The target is a peptidase S24/S26A/S26B/S26C domain-containing protein.

Target sequence: MKLDNFTFSELVAARVAELGGKVSVIEKQHGLKPDAIRNVIRSPEGAGPTLTRAKEICEALELDFYIGAKRPPEPSMPRSSHEKVQLLSDFAFVERFDVSLSAGPGANGDNARKLSPVSFRRDWLSEKGLLPDKCVVCSVGGNSMEPLLFEGDLVLLDRRQADLRDGQIYGVVDIEGDTRIKRIELIENGLLLRSENPDCPTELRQGEDANRVRIIGSLAWSGHSHDARKQKPRPAKHSRPMFKHNWI

Starting minibinder: MQFERYESDEATLNVVGGRDGLFLINYTRDGETKLAIVNESDAEVIVQLFIDNDLDELDEYIAYFL

Folding the sequences together gives this model.
């Protein structure tokens, strides 16, 4: 955060709102000049208070005022165990399996190892009509679903049985036992397994071969997984929060 | 729903947030999973520690919320 009079004015106004008292009462109780806090709030574009006045205002509002060597951020106050349990009820955990869904041979879906679950919000899952215990998370292998899905992405698959819908994306176990993610097109006597990448050929499964393709689930969501192993050490400062760009 | 996920050779981090300004941290290292509910600023600190691979410091930081 850049500290200047504008940002100081905003912080002071927010803190007064948080405390819920009248500004004039706070000023009087702490021996400040009349309107000392009010003038900061009203004049964000001005030169701002002196250093001494800024310190006095912060003390009155129970804000830290620190000038010194850069120090690591302090964590916020931890929540009680009771509050933590209540807040956790807003989240669901979906099983994740050590299965890489790819365009070709090499993935083994048989006896996949269970990994740590992936968290989602319950209200979001409900909005999508999804049941967390009927979903599974897998990762994408290869480039066959680019530009829609990239290697390393997570996919949330809805395992509930339903008739296949023409043109929808599914995780499948193919005829040689490999796990894949493909767009399925229904034809009179079989399935087309389509890649989103135009460089990857469409594959036909007919008759008995179509019956041997098993559906893991339908694609309900995908998320990018950042591989820190492939990143160079970053500068100490990231200038933008990543969270604002990934709203679902 | 805000969703971020990071992984390294040693650990994974899953961060889920919503419109209430609260984030669930789902952090797994060496098979042990730690869950914390934090505000956005604490979530940003945790993500940066993970990206920097400062996992010992991340373990110390997250302990305040366990």
């Amino acid at each position: 955060m850049k500290l200047d009079n504008f940002t100081f004015s905003e912080l002071v106004a927010a803190r007064v709102a948080e405390l819920g008292g009248k500004v004039s009462v706070i000023e009087k109780q702490h021996g400040l000049k009349p309107d000392a806090i009010r003038n900061v709030i009203r004049s964000p574009e001005g030169a701002g208070p002196t250093l001494t006045r800024a310190k006095e205002i912060c003390e009155a509002l129970e804000l830290d005022f620190y000038i010194g060597a850069k120090r690591p951020p302090e964590p916020s106050m931890p929540r009680s165990s009771h509050e933590k349990v209540q807040l956790l009820s807003d989240f669901a955990f979906v099983e994740r399996f050590d299965v890489s869904l790819s365009a070709g041979p090499g993935a083994n879906g048989d006896n996949a190892r269970k990994l740590s679950p992936v968290s989602f919000r319950r209200d979001w899952l409900s909005e999508k009509g999804l049941l967390p215990d009927k979903c599974v998370v897998c990762s994408v292998g290869g480039n066959s679903m680019e530009p829609l899905l990239f290697e390393g992405d997570l996919v949330l698959l809805d395992r509930r049985q339903a008739d296949l819908r023409d043109g929808q994306i599914y995780g499948v176990v193919d005829i040689e036992g490999d796990t894949r993610i493909k767009r399925i097109e229904l034809i009179e006597n079989g399935l087309l397994l389509r890649s989103e990448n135009p460089d990857c050929p469409t594959e036909l499964r007919q008759g008995e071969d179509a019956n041997r393709v098993r559906i893991i689930g339908s694609l309900a969501w995908s998320g990018h997984s950042h591989d820190a192993r492939k990143q160079k050490p970053r500068p100490a400062k990231h200038s933008r929060p990543m969270f604002k760009h990934n709203w679902i | 729903m805000q969703f971020e996920r990071y992984e390294s050779d040693e650990a994974t981090l899953n961060v889920v947030g919503g419109r209430d300004g609260l984030f669930l941290i789902n952090y797994t290292r060496d098979g042990e999973t730690k869950l914390a509910i934090v505000n956005e600023s604490d979530a940003e600190v945790i993500v940066q520690l993970f990206i920097d691979n400062d996992l010992d410091e991340l373990d110390e930081y997250i302990a305040y919320f366990l």

All structures and effects below were computed from models of the binding interface, and none was measured.

## Variant 1: E40Q

The binder's Glu40, in its first helix, only grazed the target's Phe243. E40Q was predicted to bind on par with the starting design, which stayed as the current lead. Gln40 made no lasting contact, so the charge here probably mattered little.

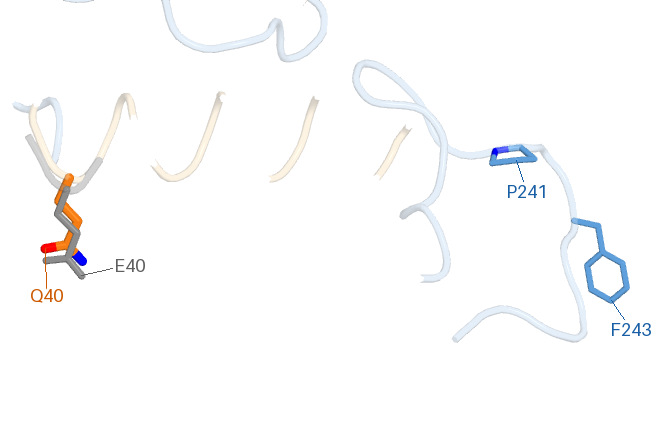
E40Q near target Pro241 and Phe243, with the old side chain gray, the new one orange and target residues blue. The close-ups each come from a single predicted structure, whose polar contacts are dashed; a bond that most other predictions lack is treated as absent in the text.

## Variant 2: Q2Y and S8T

Gln2, on the binder's first strand, rested against target Trp247, while Ser8 in the following loop brushed Ala228. Next to the current lead, this variant bound better in the model, and both swaps were kept.

Tyr2 lay against target Met242, Phe243 and Asn246, Thr8 lightly touched Ala228 and Arg229, and binder Asn39 gained a hydrogen bond to Ser76. An aromatic ring plausibly suited that partly hydrophobic patch, but neither swap was tested alone.

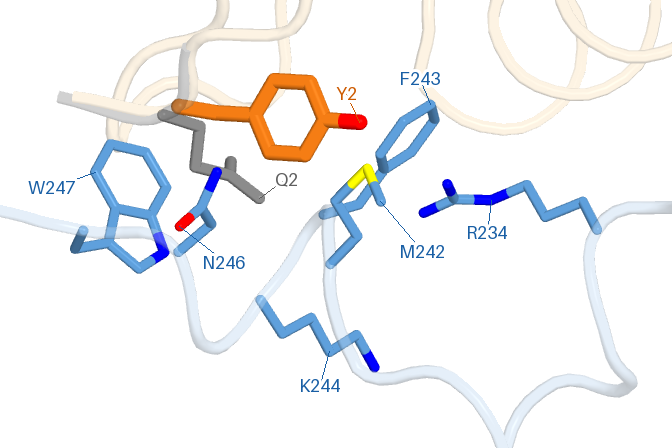
Q2Y with target Met242, Phe243, Asn246 and Trp247.

## Variant 3: D42E

Asp42, in the binder's first helix, hydrogen-bonded to the backbone and side chain of target Ser76. D42E was predicted to leave binding essentially unchanged and was not kept. Glu42 made the same bonds, so either acid apparently served. Binder Asn39 lost its bond to Ser76, while Asn26 gained one to the target's Pro117 backbone.

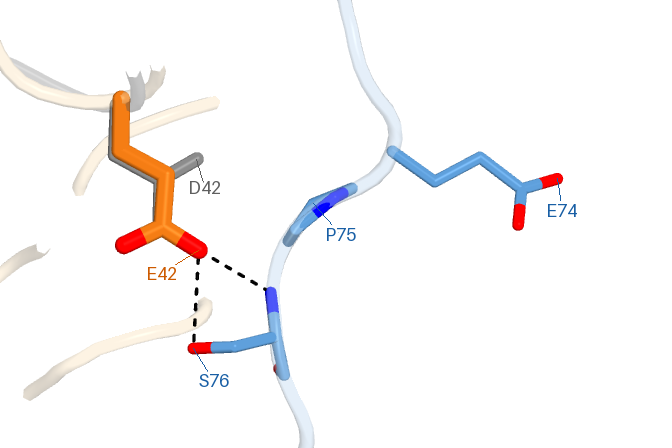
D42E beside target Glu74, Pro75 and Ser76.

## Variant 4: E57A

Glu57, in the binder's second helix, made glancing contact with target Pro72. In the computational screen, E57A made no real difference, and the lead stood. Ala57 had no steady partner, suggesting that the original contact contributed little.

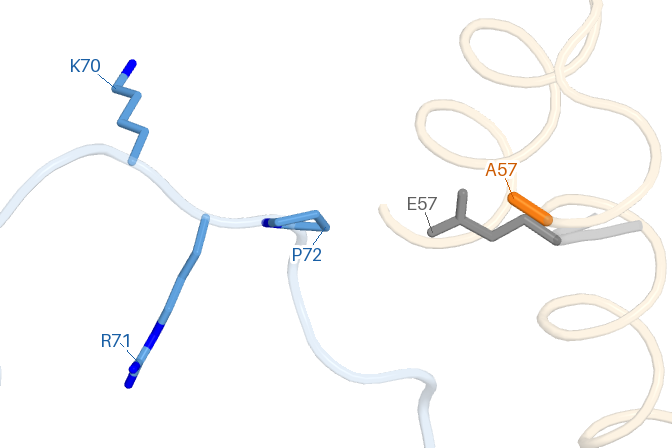
E57A near target Lys70, Arg71 and Pro72.

## Variant 5: E40Q and E44I

In the current lead, first-helix residues Glu40 and Glu44 both leaned on target Phe243. Predicted binding with E40Q and E44I was weaker, so the pair was dropped. Ile44 still met the ring, while Gln40 only skimmed it. E40Q had been neutral in the starting design, which casts suspicion on E44I without isolating it.

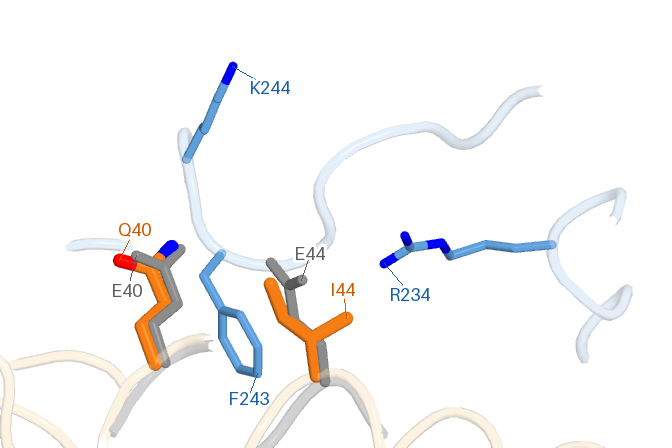
E44I and E40Q near target Arg234, Phe243 and Lys244.

## Variant 6: E4D and A43K

The binder's first-strand Glu4 hydrogen-bonded to target His226 and Asn246, and its helical Ala43 sat against Phe243. The variant was modelled as binding about equally well and was not adopted.

The shorter Asp4 hardly reached His226, and Lys43 found no regular partner. Elsewhere, a salt bridge from binder Asp20 to target Arg121 gave way to one from binder Arg19 to target Asp90. Such exchanges may have offset the losses.

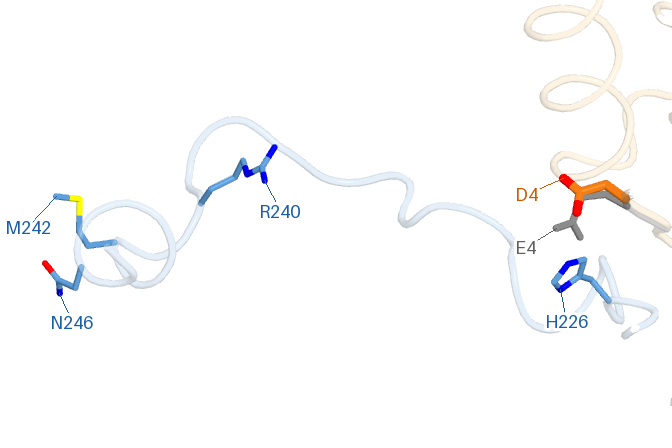
E4D with target His226, Arg240, Met242 and Asn246.

## Variant 7: I51V and F65E

Ile51, in the binder's first helix, contacted target Gln231, and Phe65, in the second, covered Pro75 and Ser76. Together, I51V and F65E were predicted to make a poorer binder and were discarded.

Val51 only brushed Ala228 and Gln231, and Glu65 had no stable contact. The binder shifted, and its Asn39 and Asp42 lost their hydrogen bonds to Ser76. Replacing a ring stacked on proline with a charge could explain this, though the smaller valine may have contributed.

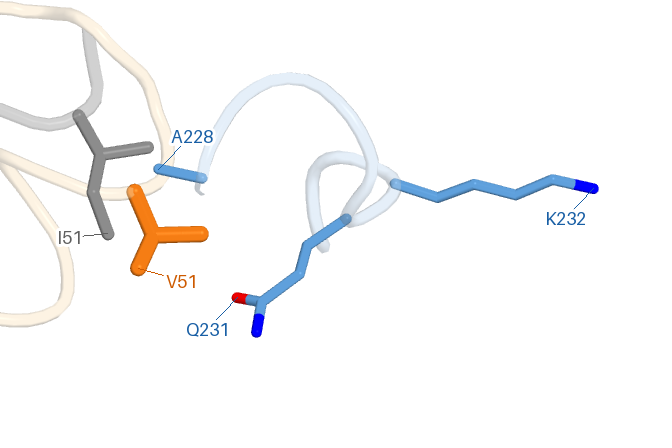
I51V near target Ala228, Gln231 and Lys232.

## Variant 8: M1F

The binder's N-terminal Met1 nestled against target Phe120, Arg121 and Trp124. The screen predicted that M1F would greatly weaken binding, so methionine stayed. Phe1 still touched Arg121 and Trp124 but lost Phe120. A rigid ring probably could not follow the contour that flexible methionine filled.

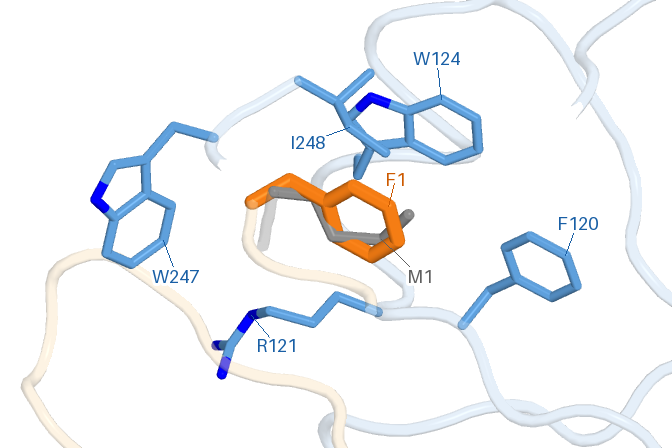
M1F among target Phe120, Arg121, Trp124, Trp247 and Ile248.

## Variant 9: E7F

Glu7, on the binder's first strand, hydrogen-bonded to target Ser225 and paired its backbone with His226 and Ala228. The E7F variant's computed binding was stronger, and it became the current lead.

Phe7 kept the backbone pairing and lay across Ser225, His226 and Asp227, while binder Phe3 gained a backbone bond to Asn246. Adding nonpolar contact and removing a negative charge near the target's Asp227 may both have helped.

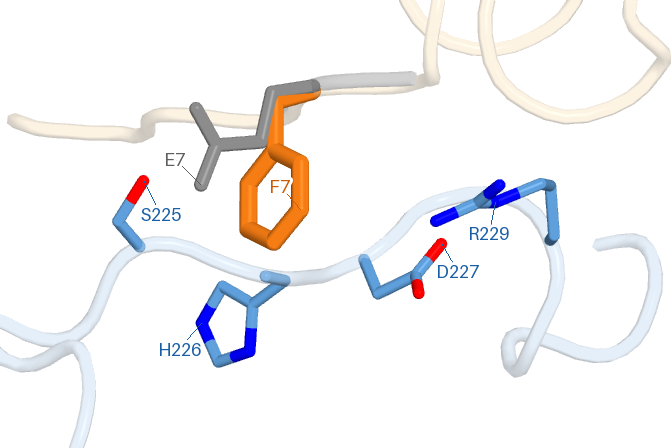
E7F alongside target Ser225, His226, Asp227 and Arg229.

## Variant 10: T8E and I51T

The binder's loop residue Thr8 skimmed target Ala228 and Arg229, and its helical Ile51 pressed against Gln231 and Arg234. This variant bound worse than the lead in the model and was set aside.

Glu8 settled against Arg229, but Thr51 barely reached Ala228 and Gln231. Binder Met1 also lost its hold on Ile248, and Phe3 its backbone bond to Asn246. Shrinking Ile51 had again accompanied a loss, though again alongside another swap.

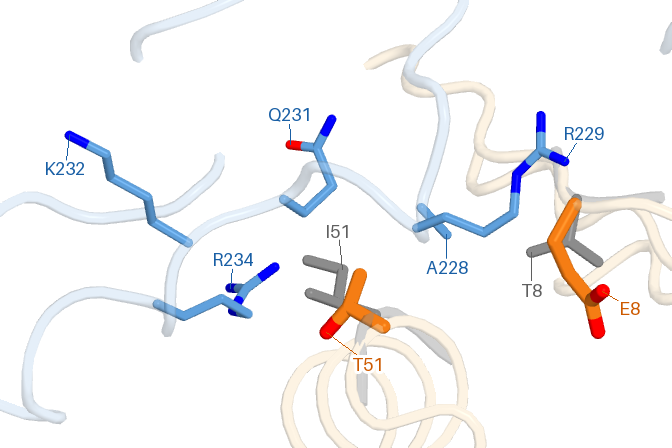
I51T and T8E near target Ala228, Arg229, Gln231 and Arg234.

## Variant 11: R5F

Arg5, on the binder's first strand, hydrogen-bonded to target Ser225 and the His226 backbone, and sat close to the similarly charged Arg96. R5F was predicted to make a far better binder and took over as the current lead.

Phe5 kept the backbone bond and packed against Arg96, Val118 and Leu154, and the binder's Phe3 now reached Leu154 too. The swap likely relieved charge repulsion while covering a hydrophobic patch.

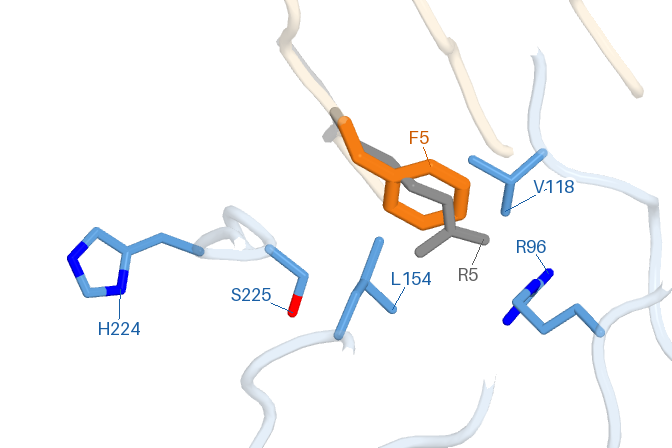
R5F among target Arg96, Val118, Leu154 and Ser225.

## Variant 12: D9S

Asp9, in a binder loop, formed a salt bridge with target Arg229. In the screen, D9S left predicted binding about the same and was not kept. Ser9 scarcely touched the arginine. The bridge apparently added little, as is common for charge pairs exposed to water.

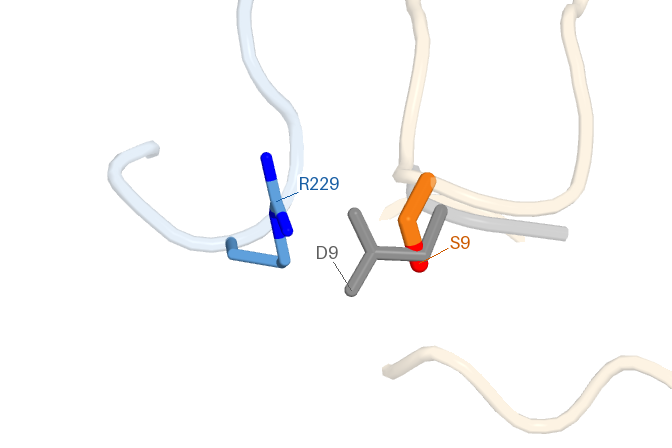
D9S beside target Arg229.

## Variant 13: L66Q

Leu66, at the binder's C-terminus, lightly touched target Lys84. Computed binding for L66Q was on par with the current lead, which remained in place. The backbones of binder Gln66 and Phe65 bonded to Lys84 while that of Leu35 let go, so the lysine seemingly just changed partners.

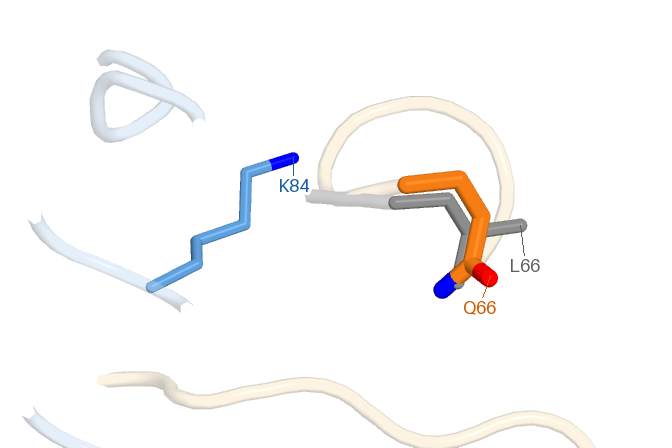
L66Q beside target Lys84.

## Variant 14: E40L

The binder's Glu40 still rested on target Phe243. The E40L variant was predicted to bind about as well as the lead and was passed over. Leu40 touched the same ring, and new hydrogen bonds elsewhere, to target Asn246 and Lys84, brought no clear gain. With glutamine also tolerated, this position looked undemanding.

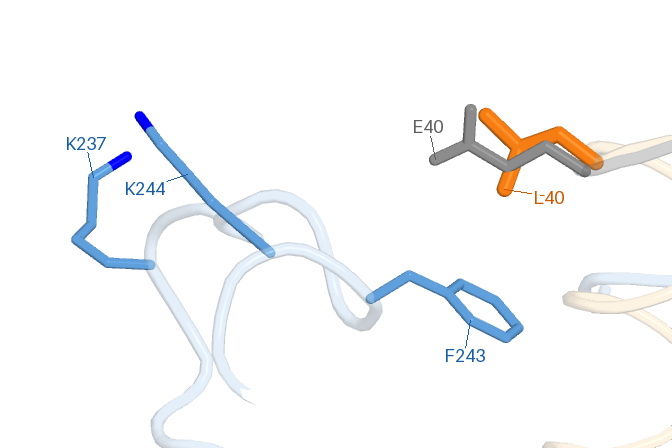
E40L near target Lys237, Phe243 and Lys244.

## Variant 15: F7L

The binder's Phe7 spanned target Ser225, His226 and Asp227. F7L was expected to leave an equally good binder, and Phe7 stayed. Leu7 preserved the backbone pairing and packed only on Asp227. The earlier gain here therefore probably came from replacing the acid with something nonpolar, with no need for a ring.

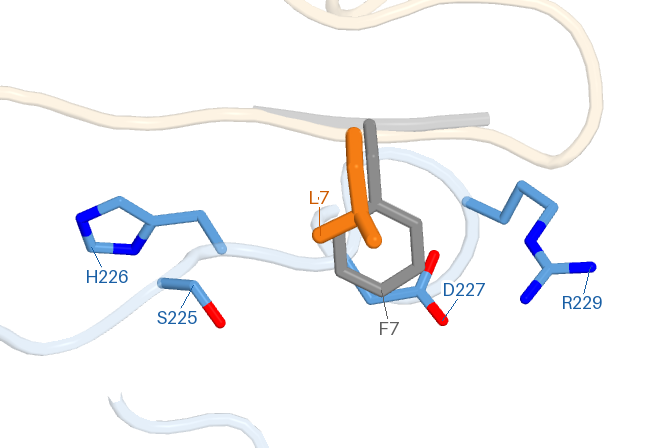
F7L alongside target Ser225, His226, Asp227 and Arg229.

## Variant 16: F5L

The binder's Phe5 contacted target Arg96, Val118 and Leu154. The screen predicted weaker binding for F5L, so it was dropped. Leu5 retained Val118, Leu154 and the His226 backbone bond, but touched Ser225 in place of Arg96. The ring's larger surface, perhaps with a cation–π interaction with Arg96, seemed to add something leucine could not.

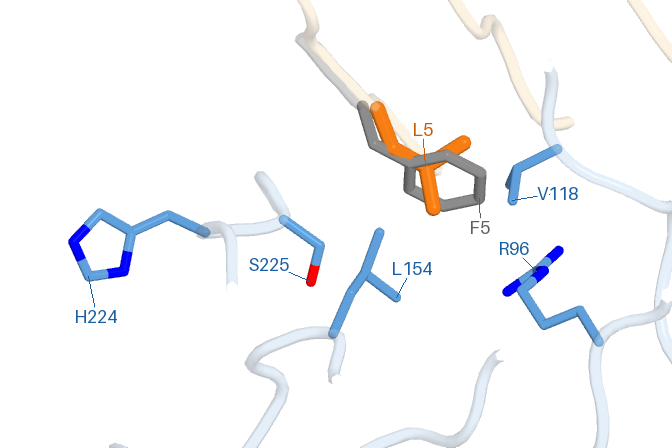
F5L among target Arg96, Val118, Leu154 and Ser225.

## What this target wants

The best design was variant 11, carrying Q2Y, R5F, E7F and S8T. It was predicted to bind far better than the start, with a confidently modelled interface.

Final sequence: MYFEFYFTDEATLNVVGGRDGLFLINYTRDGETKLAIVNESDAEVIVQLFIDNDLDELDEYIAYFL

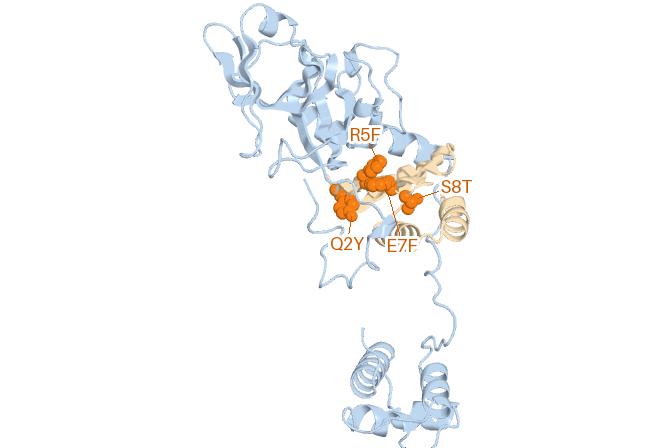
The final complex, with the target pale blue, the binder pale orange and the changed side chains as orange spheres.

The predictions favor a first strand that pairs with the target's His226 and Ala228 backbone and presents mostly nonpolar side chains. They favor flexible methionine at binder position 1, phenylalanine at 5 against target Arg96, Val118 and Leu154, and phenylalanine or leucine at 7. Tyr2 may help, though it arrived together with Thr8.

Binder Phe3, Val16, Leu22, Leu24, Leu35 and Ile37 were never varied, but covered a hydrophobic target surface including Leu87, Phe91, Phe93, Phe120 and Trp221. On the binder's helices, either acid at 42 held target Ser76, and paired swaps tentatively supported keeping Glu44, Ile51 and Phe65. Positions 9, 40, 57 and 66 tolerated the swaps tried.

The models argue against phenylalanine at binder position 1, a positive charge facing target Arg96, an acid beside Asp227 and, less certainly, a charge replacing the ring over Pro75.